Client: The target is a DUF4176 domain-containing protein from Fictibacillus: MTEKFPLPIGTVVTLEGSDRPVMIYGRMPIAGDEVLFDYIGCSYPTGHSNSNNNIYFQHCKIQSILHKGYISEEEEDLSIKLEVERERLREDEETSEEGV

My starting minibinder is: SAEDEELARLVREFMSNVSAAFPKERISEREAEIFGAALFRLVKENPEIREKVERNSGRQGAPTVGEVKEFTESLLQNPEFRRLLEEERRRRQ

Folding the sequences together gives this model.
Amino acid sequence: MTEKFPLPIGTVVTLEGSDRPVMIYGRMPIAGDEVLFDYIGCSYPTGHSNSNNNIYFQHCKIQSILHKGYISEEEEDLSIKLEVERERLREDEETSEEGV
Amino acid sequence: SAEDEELARLVREFMSNVSAAFPKERISEREAEIFGAALFRLVKENPEIREKVERNSGRQGAPTVGEVKEFTESLLQNPEFRRLLEEERRRRQ
Repeated sequence: MTEKFPLPIGTVVTLEGSDRPVMIYGRMPIAGDEVLFDYIGCSYPTGHSNSNNNIYFQHCKIQSILHKGYISEEEEDLSIKLEVERERLREDEETSEEGV
Repeated sequence: SAEDEELARLVREFMSNVSAAFPKERISEREAEIFGAALFRLVKENPEIREKVERNSGRQGAPTVGEVKEFTESLLQNPEFRRLLEEERRRRQ
């Protein structure tokens, strides 16, 4: 996929290995005091019904974009901050030795 | 070996899903390493489990949190896995 991180919330995608649509409702979610994934989503059209139906995934796993979410001025501002923070975290990982 | 390195990467990807699925447990890097090492050994001895790990690591479509929880809980009920966990814990004391 050629779209740059991040996609706006409300975006509906398909992921590699599945044709089931997933709607993005969060970006760089914190899990146990860490950011482990680019996105958190839920099944489309069911939506978020409970935490067991959440789907965590990375930007590189997005196969196609079925619908791009609404982009406001505030969303554009946040997207810039998220892109910068994601790059910072990737640089920190590159300067650290990773186990396993 | 290249196969061992690929399995290690698969297990690491799975452990990211476990950490995200159990946020209240606040799984540390050390705990994730212990769990992952035990799982690596389990898969080497039980090749049929590899496909379940792949499904729960995002290699074959991203799993739901519920699916990750269910598989993780089944591992914790597996006597062979529990033995491997204890061994890996002891090695790090």

How does it sit?

Consultant: On the binder's first helix, S16 rests against target F37, and A20 against F37 and Y56. Binder V65 and G66, in helix 4, hydrogen-bond backbone to backbone with target N52. V65 also bonds to N54 and packs against N52, N54 and Y56, while K69 bonds to N52. From the binder's loops, R26 forms a salt bridge with target D33, G61 bonds to E16's backbone, and T64 touches N53. All structures and binding changes here are computed, with no measurement to confirm them.

Client: The first trial is S16I/Q60R. S16 rests on target F37, and Q60 grazes E16 and G17. Is this likely to strengthen binding?

Consultant: Yes, likely, and it becomes the baseline. I16 still meets F37, while R60 also brushes target S18. A greasier side chain may suit the aromatic ring, but neither substitution can be credited alone.

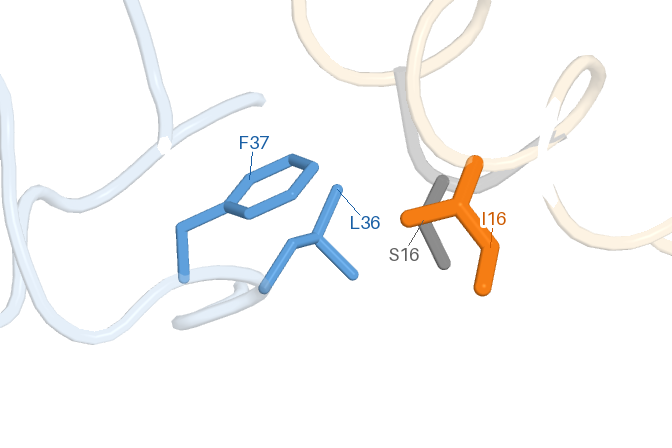
S16I beside target L36 and F37, with the old side chain gray, the new one orange and target residues blue. Throughout, dashed lines are the polar contacts of just the one model drawn; the discussion ignores those that don't recur across predictions.

Client: G66 and K69 both bond to target N52. Would G66E/K69R tighten or loosen the grip?

Consultant: Loosen it greatly, by prediction. No reliable binding arrangement emerges. A side chain at 66 may crowd the close backbone approach, though R69 could contribute.

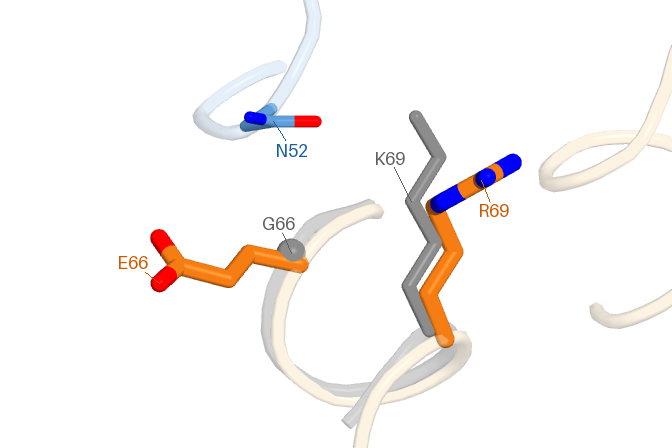
G66E/K69R near target N52.

Client: A20 lies against target F37 and Y56, and K69 bonds to N52. Is A20G/K69H predicted to be better, worse or a tie?

Consultant: Far worse. G20 only skims target L36, F37 and Y56, and H69 hardly reaches N52. Losing alanine's methyl and lysine's reach probably weakens both patches.

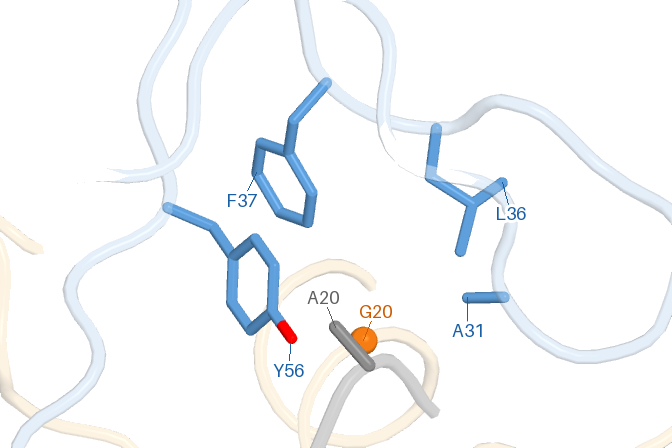
A20G with target A31, L36, F37 and Y56.

Client: I16 meets target F37, and R60 brushes E16, G17 and S18. Does I16T/R60L help or hurt?

Consultant: Neither, in the predictions, so the baseline stays. T16 keeps the F37 contact, and L60 just grazes target G17. Both positions seem tolerant.

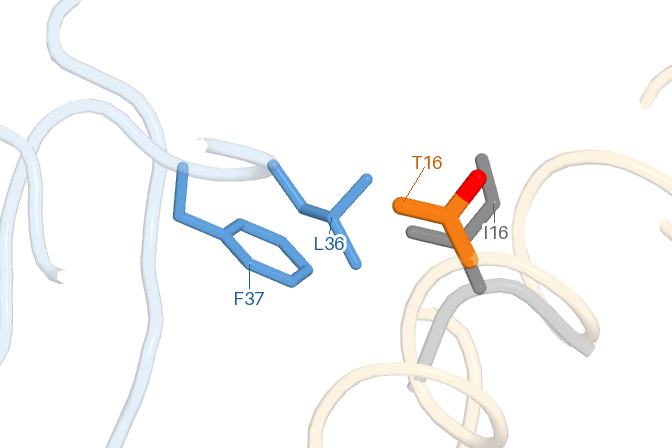
I16T beside target L36 and F37.

Client: R26 pairs with target D33 at the start, and G66 bonds to N52. Is R26S/G66S likely to strengthen binding?

Consultant: No, it probably weakens it greatly, leaving no dependable placement. Serine cannot form a salt bridge, and even its small side chain may be too much at 66.

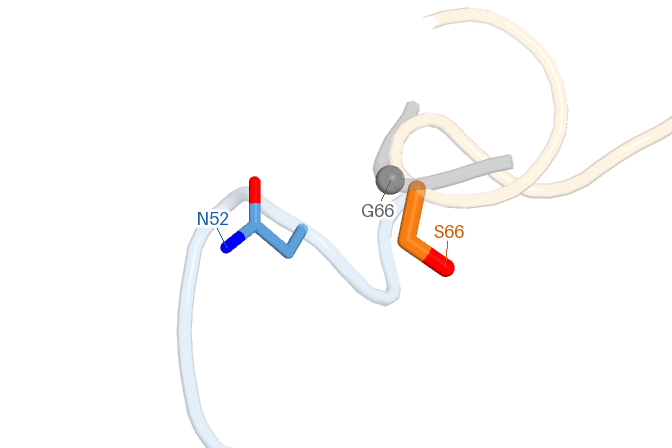
G66S near target N52.

Client: S19 grazes target L36, while V65 bonds to N52 and N54 and packs against both and Y56. Would S19D/V65A tighten or loosen the grip?

Consultant: It is expected to loosen it sharply. D19 remains peripheral. A65 still touches N52 and bonds to N54, but loses the N52 bond and the packing on N54 and Y56. Binder P23 also leaves target A31. Valine's branches probably help seat the backbone.

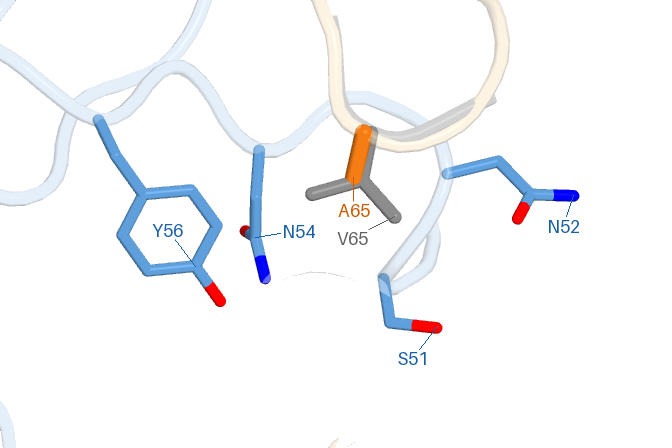
V65A with target S51, N52, N54 and Y56.

Client: N17 hardly touches target F37, and R60 skims E16, G17 and S18. How would you tag N17Q/R60Q: better, worse or tie?

Consultant: Better, by prediction, and it is the new baseline. Q17 packs against F37 and hydrogen-bonds to target Y56's backbone, while the restored Q60 stays marginal. Glutamine's extra methylene plausibly supplies the reach, although the trial does not isolate it.

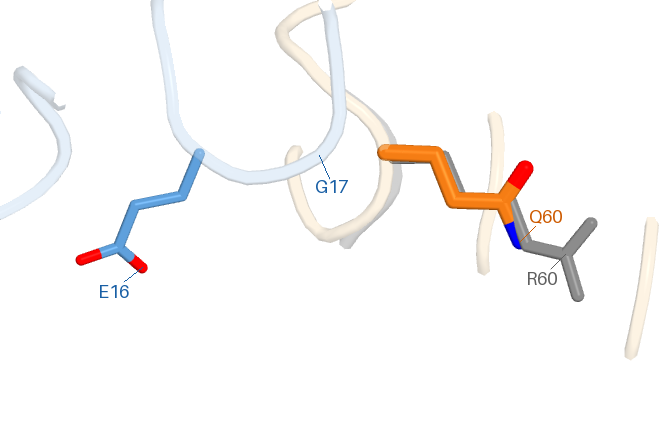
R60Q near target E16 and G17.

Client: G61 bonds to target E16's backbone, and T64 now rests on N53 and I55. Does G61Y/T64L help or hurt?

Consultant: It is predicted to hurt badly. L64 keeps those neighbors, but Y61 trades the backbone bond for contact with target G17. Binder Q17 loses its hold on F37 and Y56 too. The added bulk may displace the loop.

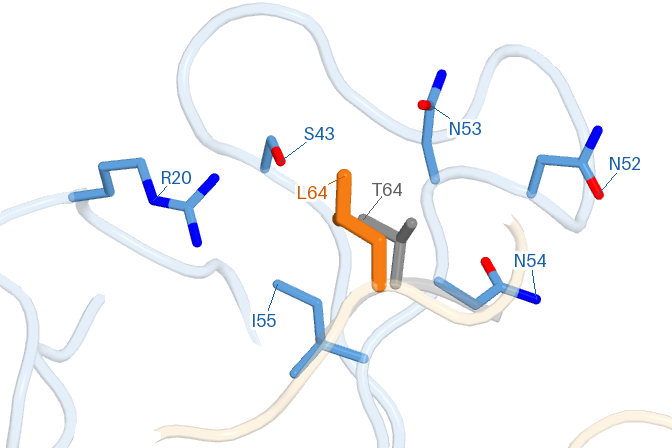
T64L with target R20, S43, N52, N53, N54 and I55.

Client: Q60 brushes target E16, G17 and S18, and G66 bonds to N52. Is Q60S/G66Y likely to strengthen binding?

Consultant: No, it probably weakens it severely, with no trustworthy docking. Position 60 has tolerated other residues, so I suspect the ring replacing glycine.

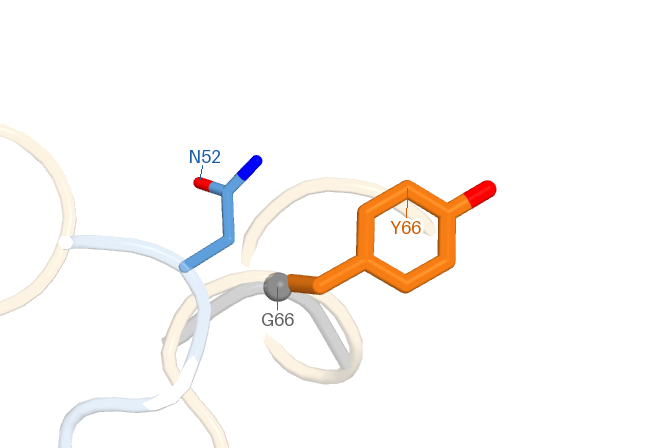
G66Y near target N52, with the variant laid onto the earlier design's pose.

Client: I16 rests on target F37, and G58 just reaches target K61. Would I16A/G58E tighten or loosen the grip?

Consultant: Tighten it, the predictions say, so this becomes the baseline. A16 still meets F37. E58 packs against target F37, F57 and K61 and bonds to target Q58's backbone. Glutamate's methylenes can lie against rings while its tip accepts a hydrogen bond. The smaller A16 may also make room.

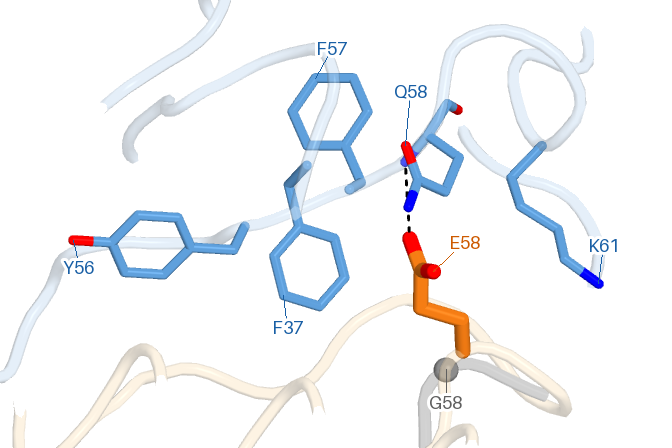
G58E with target F37, Y56, F57, Q58 and K61.

Client: Neither N46, in a loop, nor L85, in helix 5, keeps contact with the target. Is N46D/L85I expected to be better, worse or a tie?

Consultant: Far worse. Both remain off the interface, yet E58 loses target F37, F57 and Q58. Local contacts do not explain this; the binder's own shape may be affected.

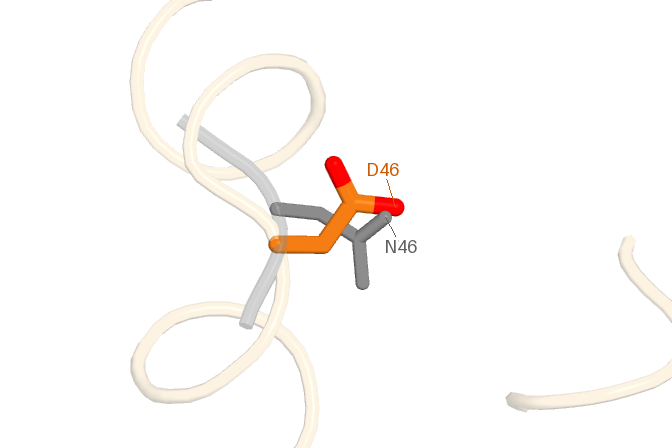
N46D, with the old binder laid onto the new pose and no target residue close enough to draw.

Client: Q17 holds target F37 and Y56, while S19 skims A31 and L36. Does Q17D/S19A help or hurt?

Consultant: It hurts greatly in the predictions. A19 stays peripheral, D17 scarcely reaches F37, and the binder shifts. Binder E13 gains a salt bridge to target K61, R59 a bond to S18, and Q60 packing on I55, but E58 loses F37, F57 and Q58. Aspartate is probably too short, and cannot donate glutamine's hydrogen bond.

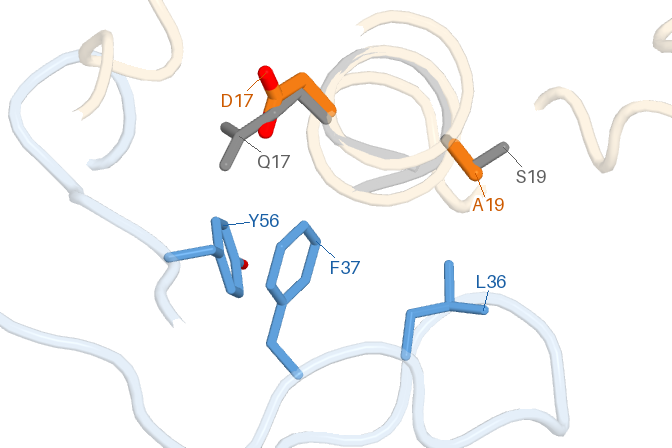
Q17D/S19A with target L36, F37 and Y56.

Client: S19 grazes target A31 and L36, and Q60 grazes E16 and G17. Is S19A/Q60K likely to strengthen binding?

Consultant: No, it probably weakens it. A19 brushes target L36, and K60 brushes G17 and S18. E58 again loses F37, F57 and Q58, which those small local changes do not readily explain.

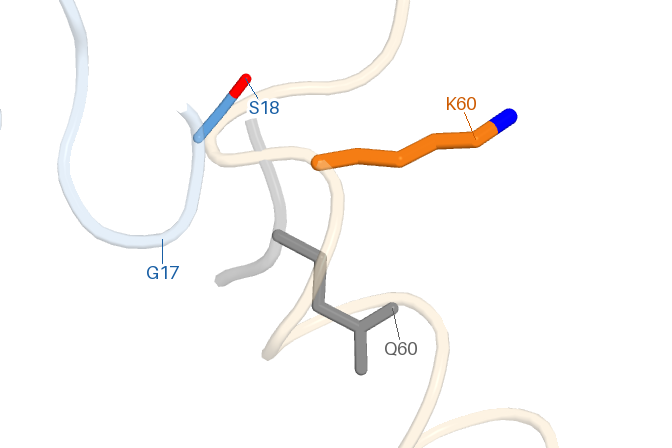
Q60K near target G17 and S18, with the old binder laid onto the new pose.

Client: A16 touches target F37, and E58 engages F37, F57, Q58 and K61. Would A16S/E58L tighten or loosen the grip?

Consultant: Loosen it, as modelled. S16 keeps F37, but L58 makes no lasting contact. Leucine lacks a polar tip, suggesting that greasiness alone is insufficient there.

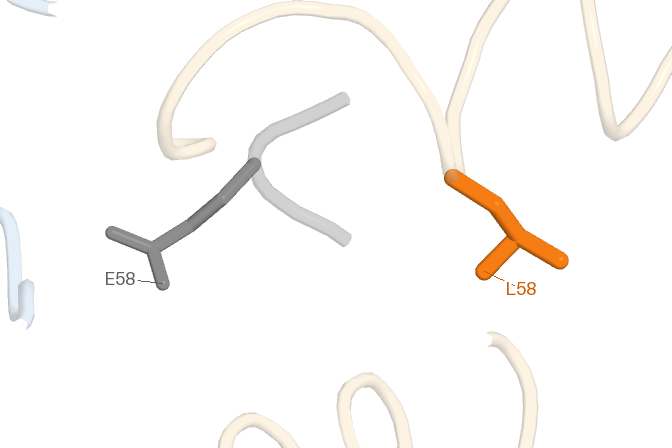
E58L, with the old binder laid onto the new pose and no target residue close enough to draw.

Client: P63 skims target N54, I55 and Y56, and T64 rests on N53 and I55. Which tag fits P63Y/T64D: better, worse or tie?

Consultant: Far worse, by prediction, with no convincing bound arrangement. Proline may brace the loop leading into helix 4, and aspartate may sit poorly against nonpolar I55.

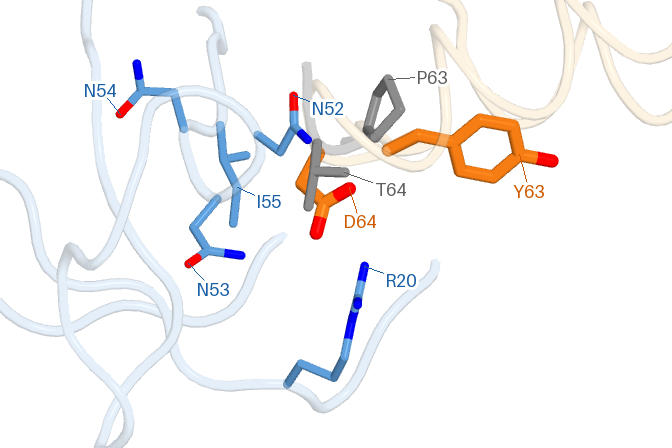
P63Y/T64D with target R20, N52, N53, N54 and I55.

Client: E58 engages target F37, F57, Q58 and K61, and K69 bonds to N52. Does E58F/K69F help or hurt?

Consultant: It is expected to hurt severely, and the binder's placement becomes uncertain. Neither phenylalanine side chain can replace the original hydrogen bond, a plausible cause.

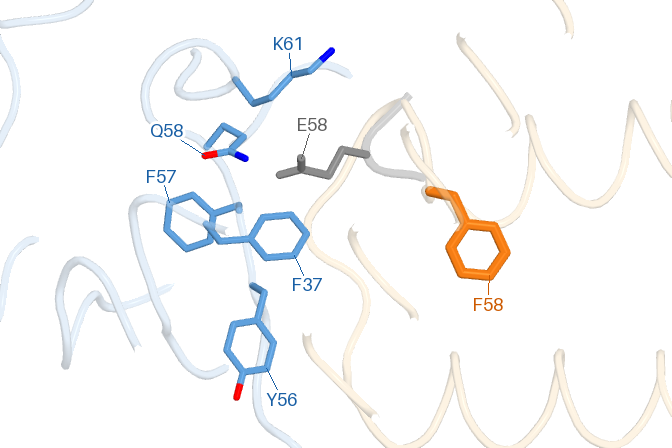
E58F with target F37, Y56, F57, Q58 and K61, the variant laid onto the earlier design's pose.

Client: S19 brushes target A31 and L36, and K69 bonds to N52. Is S19G/K69E likely to strengthen binding?

Consultant: No, it probably weakens it greatly. G19 keeps those faint contacts, E69 only grazes N52, and E58 loses F37, F57 and Q58. Glutamate cannot donate a hydrogen bond as lysine does, and glycine may destabilize the first helix.

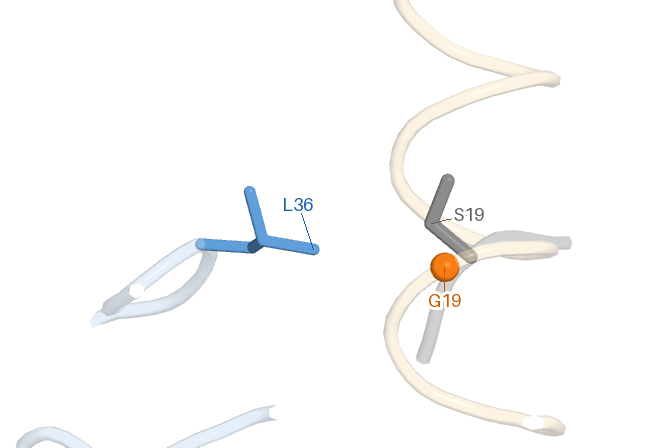
S19G beside target L36.

Client: Which design comes out best overall?

Consultant: The one carrying S16A/N17Q/G58E, predicted to bind far better than the start, with a confidently modelled interface: SAEDEELARLVREFMAQVSAAFPKERISEREAEIFGAALFRLVKENPEIREKVERNSERQGAPTVGEVKEFTESLLQNPEFRRLLEEERRRRQ

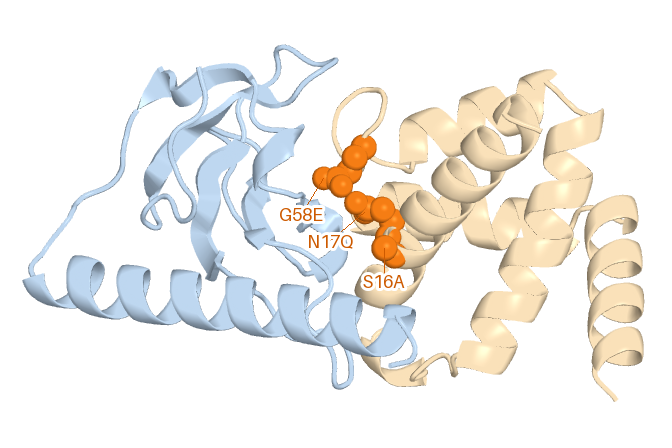
The whole final complex, with the target pale blue, the binder pale orange and side chains that differ from the start as orange spheres.

Client: What does this target want from a binder?

Consultant: The predictions favor covering target F37, Y56 and F57 while hydrogen-bonding to the nearby backbone. On the binder, that means alanine's methyl at 20, a long amide at 17 and glutamate at 58. Position 16 accepts several side chains, with alanine in the best design.

They also favor a close backbone fit at target N52 and N54, with branched V65, glycine at 66 and the long donor K69, preceded by P63, T64 and the G61 bond to target E16.

Avoid side chains at binder 61 and 66, shorter residues at 17, 20 and 65, hydrophobic replacements at 58, and replacing K69. Position 60 is more forgiving, but peripheral or distant substitutions can still accompany the loss of E58's contacts. Since every trial pairs two substitutions, these individual preferences remain inferences.